# A minibinder against a DsbD N-terminal domain

The target was a thiol:disulfide interchange protein DsbD N-terminal domain-containing protein from a Bacteroidota bacterium.

Target sequence: MNCCSLFLFVVLSLFGDQQKQFVSFNDTEVRISEEKEILIITLPFTIDEGYHIQAESETLNNLIATEISFEKNGSFDILYYKFSLTNYETVVLNEFSHRVLSDKVEVTLALKFKENKSKKGLGLNGELYYQACDDQRCFFPRSLAFNVAL

Starting binder, 71 residues: MTAEEKKAFVIKRAKELFPDELEKQQFVKEALELVNDKKLQKIYMNFFFAGGPDQDPKDMEQFINRVLASN

Here is the predicted structure of the unmutated complex.
Amino acid sequence: MNCCSLFLFVVLSLFGDQQKQFVSFNDTEVRISEEKEILIITLPFTIDEGYHIQAESETLNNLIATEISFEKNGSFDILYYKFSLTNYETVVLNEFSHRVLSDKVEVTLALKFKENKSKKGLGLNGELYYQACDDQRCFFPRSLAFNVAL
Amino acid sequence: MTAEEKKAFVIKRAKELFPDELEKQQFVKEALELVNDKKLQKIYMNFFFAGGPDQDPKDMEQFINRVLASN
């Protein structure tokens, strides 16, 4: 194999900017309600058929538990969040048993606006960090960005 | 070892490895026996489960960076 063939392989891999996602954020199914000056927001995700993501990490497992994070904003605080709809399964991979999530996942959070702050044009930006597997192999972790208009 | 040196070492090693199952098994054995650092062990073991050098190099780099930056 000559140097030109090796160089072509390296160059092609550098141009692959977009990561394949195994999870979708269902932005049209976001639900927002208000209870005593607090917004309750439900964030729906769908895991692609044939894949699952990790519900928990294990010390010897090396698989990354599904995590959600939110961008800090001076106009509001995130009071708490939880995974509020989960379809847990137990799987065995290379003799290790652990819990996974499949199909639908919802995250519910409570958000409170800071006093005397404009609510116009505000968005909640976040990231779902996850590691998908199918029945044969796992993929390196993915970051799925999402945005919610408040 | 600095975070950048760890990253370079793992990326180089991953690119040198794995045409077959025997080489994957040697990689896992090497990671478990030779690396007394939980972050490096996590990186090596994830290479094994995630198919190692056959994965997108950008995914590998992002994972390595995140592990090395974590507490």

## The site

The site centered on a target loop running from Arg137 to Pro141. Nearby lay the target's hydrophobic Leu63, Ile64, Leu93 and Phe96, and its polar Gln19, Asn62, Glu127, Gln131 and Arg142. The binder met this surface with helix 3, helix 4 and the loop between them.

Every structure and outcome here was computed, and none was measured. Each mutant carried one or two swaps in the binder and was compared with the working design, the highest-ranked sequence up to that point.

## The binder's helix 4 and the preceding loop

Pro57Ala/Asp59Asn was predicted to destabilize the complex severely. Binder Pro57 had made no steady contact, whereas Asp59 had hydrogen-bonded to target Gln19 and formed a salt bridge with Arg142. Asparagine lacks the charge for that bridge, a plausible cost, although removing proline could also have altered the start of the helix. The mutant could not be placed reliably on the target.

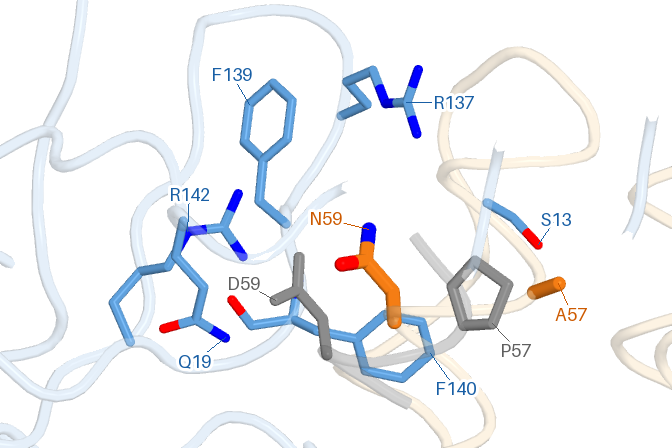
Pro57Ala/Asp59Asn overlaid on the earlier pose near target Gln19, Phe140 and Arg142, with old side chains gray, new ones orange and target residues blue. In every panel, a dashed line is a polar contact in that particular model; only those that persist from model to model count as bonds in the text.

Ala50Tyr/Gly52Pro was inferior by the score. Binder Ala50 had rested against target Phe139 and Phe140, its backbone hydrogen-bonded to Arg137, while Gly52 had no lasting contact. A bulky ring or a rigid proline might have distorted this loop, but the mutant's placement was too uncertain to tell.

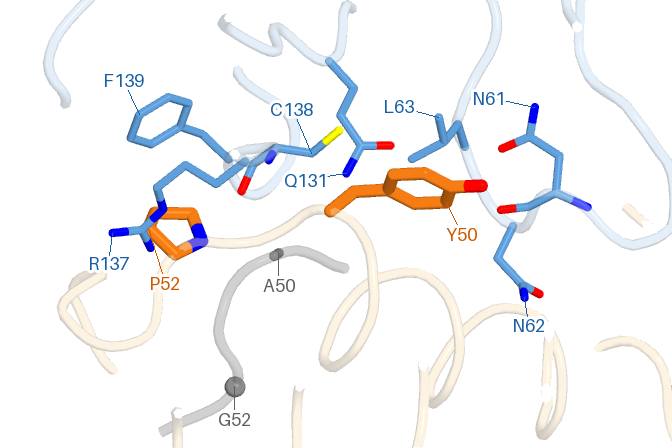
Ala50Tyr/Gly52Pro superimposed on the earlier pose beside target Arg137, Cys138 and Phe139.

For Lys58Asp/Arg66Tyr, the predicted effect was strongly negative. Binder Arg66 had paired with target Glu127 and lain against Tyr129, and Lys58 had grazed Asp17. No dependable pose emerged. Both swaps removed positive charge near target acids, so either could have contributed.

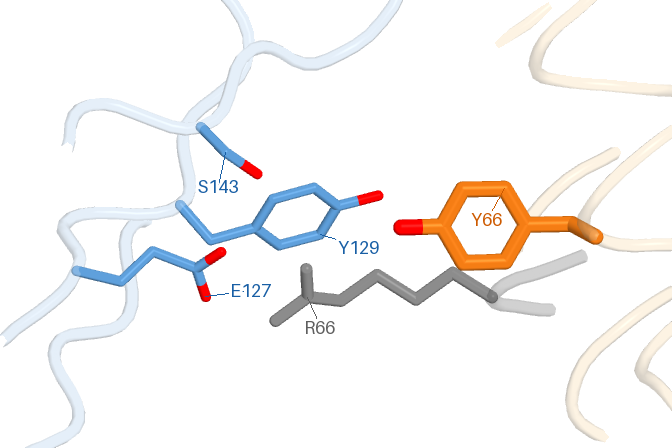
Arg66Tyr overlaid on the earlier pose with target Glu127, Tyr129 and Ser143.

## The rim at target Asn62 and Gln19

Gln41Leu was predicted to stabilize the complex, and this mutant became the working design. Binder Gln41 in helix 3 had no persistent contact, and leucine only brushed target Asn62. So small a contact hardly explained the gain, though leucine's preference for helices may have helped.

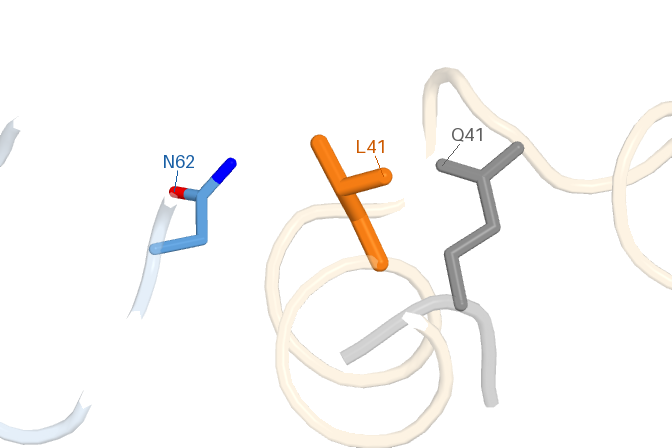
Gln41Leu beside target Asn62.

Gln62Arg left the score essentially unchanged and was not kept. In binder helix 4, a hydrogen bond to target Gln19 gave way to one with the backbone of Asp17, apparently an even trade.

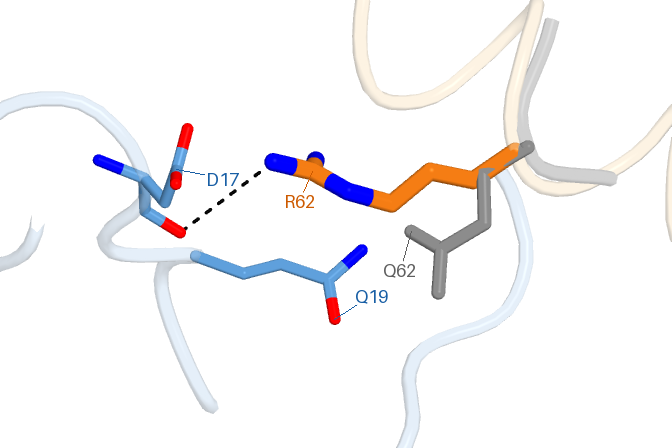
Gln62Arg with target Asp17 and Gln19.

## The surface around target Phe140

Pro57Glu/Met60Ser proved far inferior by the score, and its position on the target was unresolved. Binder Met60 had leaned on target Phe140, and small, polar serine offers little to an aromatic ring. However, Pro57 was also replaced, so the loss could not be assigned to methionine alone.

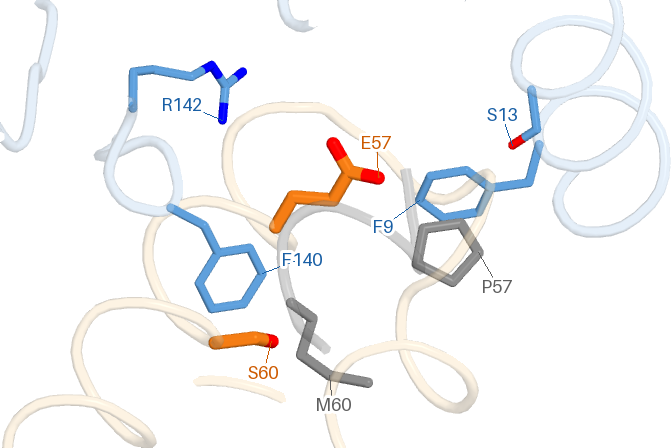
Pro57Glu/Met60Ser laid over the earlier pose near target Phe140 and Arg142.

The predicted effect of Met45Lys/Asn46His was positive, and both swaps were carried forward. Binder Lys45 lay against target Asn62, as methionine had. His46 retained the asparagine's hydrogen bond to target Gln131 and added contacts with Leu63, Ile64, Phe140 and Pro141, suggesting better coverage of this hydrophobic patch. The binder loop also exchanged some bonds to target Arg137 for hydrogen bonds from Gln55 to the Cys138 and Phe140 backbone. Neither swap was tested alone.

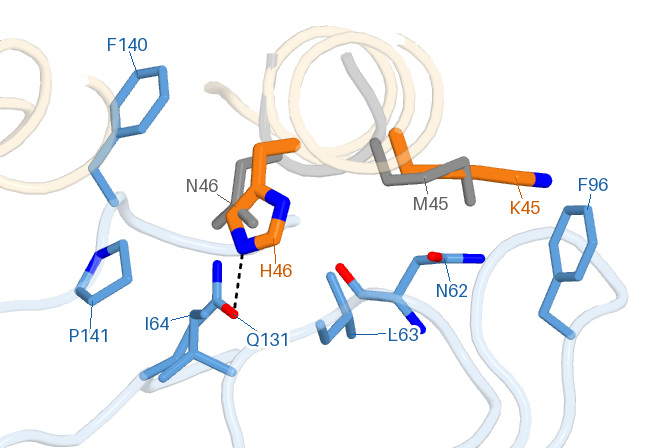
Met45Lys/Asn46His with target Asn62, Leu63, Ile64, Gln131, Phe140 and Pro141.

Lys42His/Met60Val was predicted to destabilize the complex greatly. Binder His42 still met target Asn62 and Val60 still met Phe140, so the direct contacts explained little. Elsewhere, binder Phe18 left Phe140, Leu41 left Asn62, and Asp56 lost a hydrogen bond to Gln19. A new salt bridge from binder Lys58 to target Asp17 evidently did not compensate.

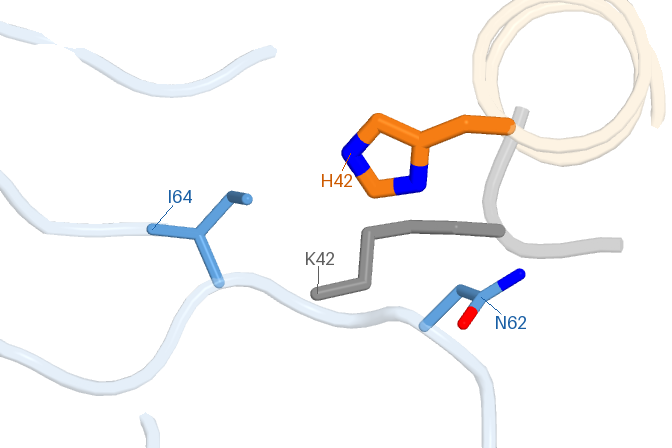
Lys42His near target Asn62 and Ile64.

## The target loop and its flanks

With Pro53Ala/Gln55Asp came a large negative predicted effect. Binder position 53 skimmed target Arg137 both before and after. Asp55 gained a salt bridge with target Arg142 and kept the hydrogen bond to the Phe140 backbone, but lost the one to Cys138. Glutamine can both donate and accept hydrogen bonds, whereas charged aspartate only accepts, which may matter against exposed backbone. Losing proline may also have loosened the loop.

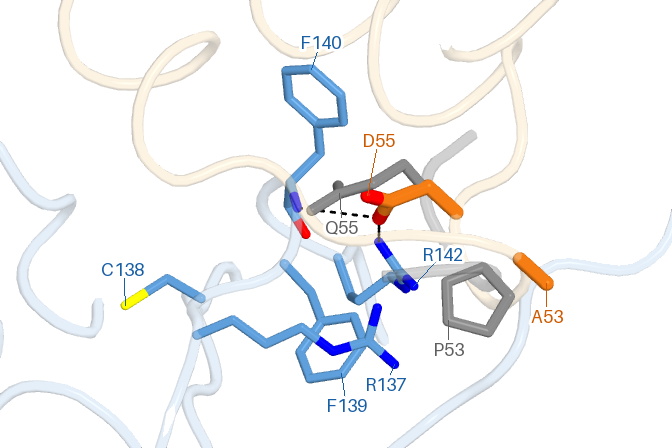
Pro53Ala/Gln55Asp along target Arg137 to Phe140, with Arg142.

Leu41Ala/Met60Phe ranked as much inferior by the score and yielded no trustworthy pose. The swaps shortened the binder leucine touching target Asn62 and replaced the methionine on Phe140 with a rigid ring. Serine, valine and phenylalanine had now all fared poorly at position 60, hinting that methionine's length and flexibility suited it, although each came with another swap.

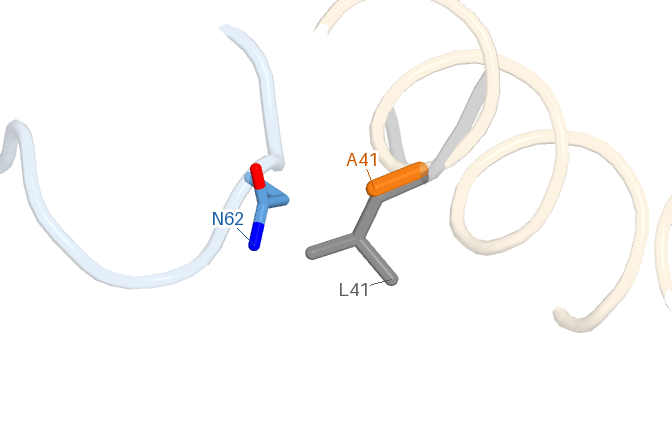
Leu41Ala overlaid on the earlier pose beside target Asn62.

Lys42Ser/Asp59Thr was expected to destabilize the complex markedly. Binder Ser42 no longer reached target Asn62. Thr59 still touched target Gln19 and Arg142, but without aspartate's hydrogen bond or salt bridge. As with the earlier asparagine, the result was consistent with a need for negative charge here, without isolating it.

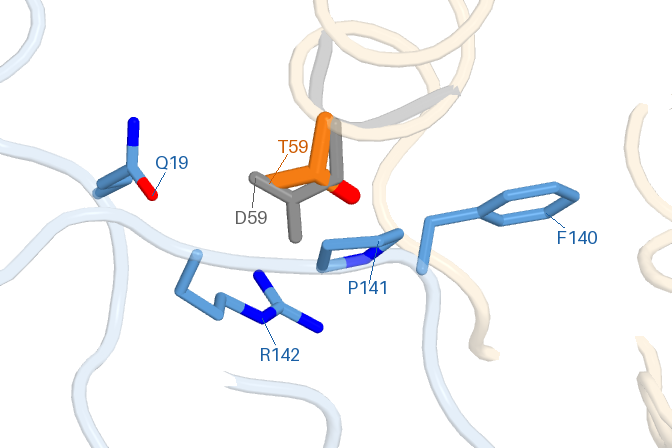
Asp59Thr with target Gln19, Phe140 and Arg142, the old binder laid onto the new pose.

Phe18Arg/Lys45Tyr had a sharply negative predicted effect. Binder Phe18, in a loop, had contacted target Phe140, and Lys45 had contacted Asn62. Putting a charge among the nonpolar residues around Phe140 was one possible cause, but the mutant's pose was too doubtful to confirm it.

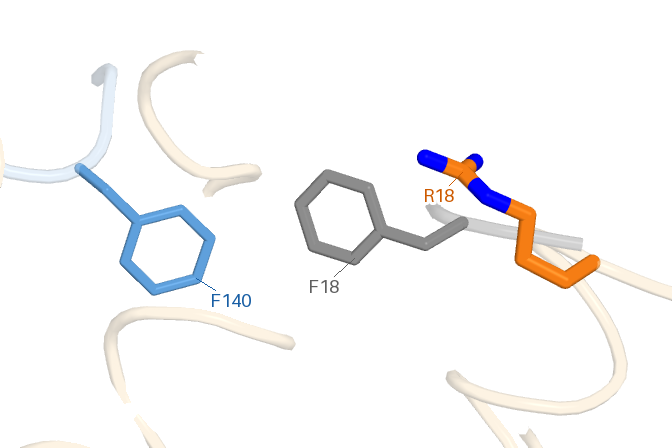
Phe18Arg superimposed on the earlier pose next to target Phe140.

## The binder's helix 3 and its neighbors

His46Val/Phe49Thr was superior by the score and became the working design. Binder Val46 gave up the hydrogen bond to target Gln131 and the contact with Leu63, but stayed against Ile64, Phe140 and Pro141, nonpolar partners that suit valine. Thr49 took over the bond to Gln131 and touched Leu63, while losing phenylalanine's contacts with Leu93 and Phe96 and its backbone bond to Cys138. The pair improved the prediction, which did not show that each swap helped.

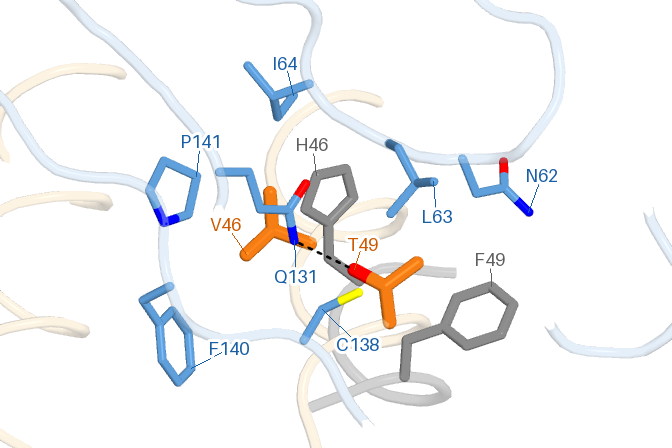
His46Val/Phe49Thr among target Leu63, Ile64, Gln131, Cys138, Phe140 and Pro141.

The predicted effect of Gly51Ala/Lys58Arg was neutral, and neither swap was retained. Binder Ala51 kept a backbone hydrogen bond to target Arg137 but lost glycine's bond to Cys138. Arg58 reached target Gln19 and the Asp17 backbone, where lysine had no steady partner. Gains and losses seemed to cancel.

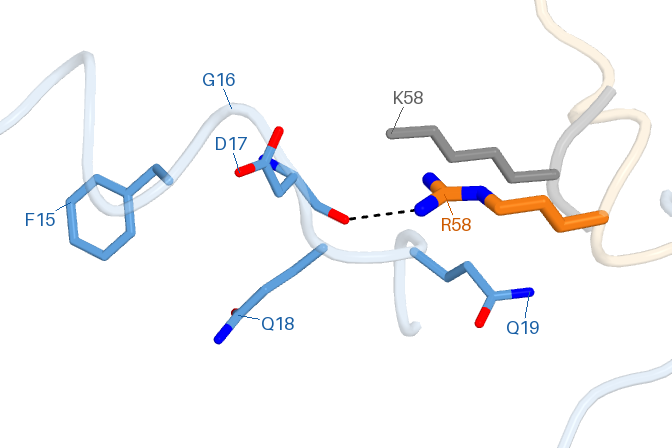
Lys58Arg beside target Gly16, Asp17 and Gln19.

Phe18Val/Phe47Ser was predicted to destabilize the complex substantially. Both binder rings had touched target Phe140. Ser47 still did, but Val18 did not, and binder Leu17 and Val46 also lost contact with it. The smaller side chains probably dismantled the hydrophobic enclosure of that ring and may have weakened the binder's own core.

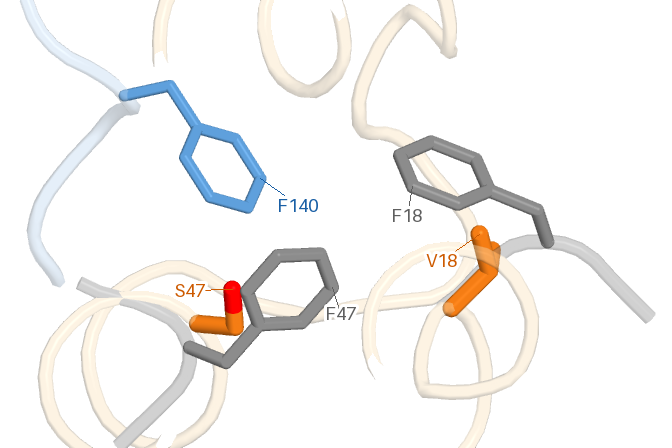
Phe18Val/Phe47Ser around target Phe140.

Thr49Phe/Gln62Arg came out superior by the score, and both swaps were kept. Restored binder Phe49 gave up threonine's bond to target Gln131, but contacted Leu63, Leu93, Asn94, Phe96 and His98 and regained the backbone bond to Cys138. Binder Arg62 lost the hydrogen bond to target Gln19 and only grazed that residue and Asp17. Since Gln62Arg alone had been neutral in an earlier design, the ring was the likelier source of the gain.

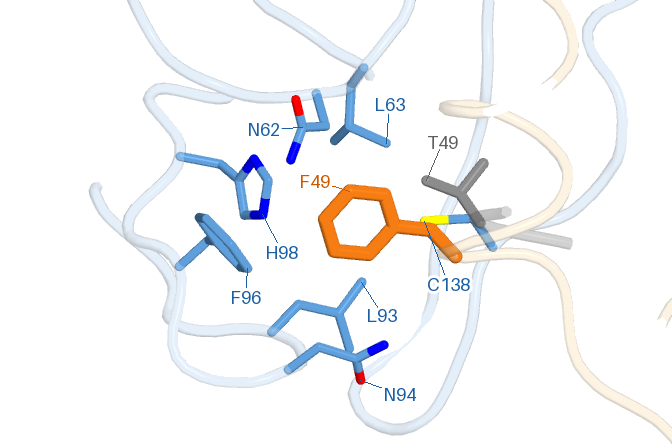
Thr49Phe with target Leu63, Leu93, Asn94, Phe96, His98 and Cys138.

## The whole interface

This last mutant was the best overall, far superior to the start by the score and with a confidently predicted interface. Its net swaps were Gln41Leu/Met45Lys/Asn46Val/Gln62Arg.

Final binder: MTAEEKKAFVIKRAKELFPDELEKQQFVKEALELVNDKKLLKIYKVFFFAGGPDQDPKDMERFINRVLASN

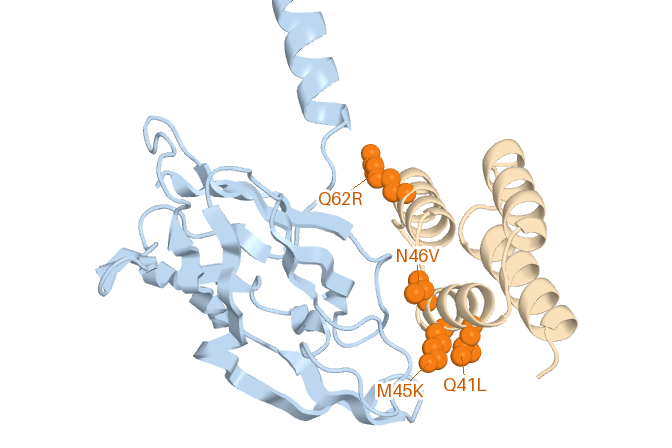
The final complex, with the target pale blue, the binder pale orange and side chains that differ from the start as orange spheres.

The predictions favored a largely hydrophobic enclosure of target Phe140, built from binder Leu17, Phe18, Val46, Phe47, Ala50, Met60 and Phe63. They favored a compact nonpolar residue at binder position 46, against target Ile64 and Pro141, combined with an aromatic ring at 49 reaching Leu93 and Phe96.

Around this center, the favored pattern was an acid at binder position 59 for target Arg142, a base at 66 for Glu127, and glutamine at 55 for the Cys138 backbone. Leu41 and Lys45 were favored on the rim, for less evident reasons, while arginine at 58 or 62 appeared optional.

Most of this evidence came from paired swaps, so the assignments remain inferences. The predictions argued against shrinking or charging the side chains around target Phe140, replacing binder Met60, removing either salt bridge, and disturbing the binder's Pro53, Pro57 or the small loop residues at 50 and 52.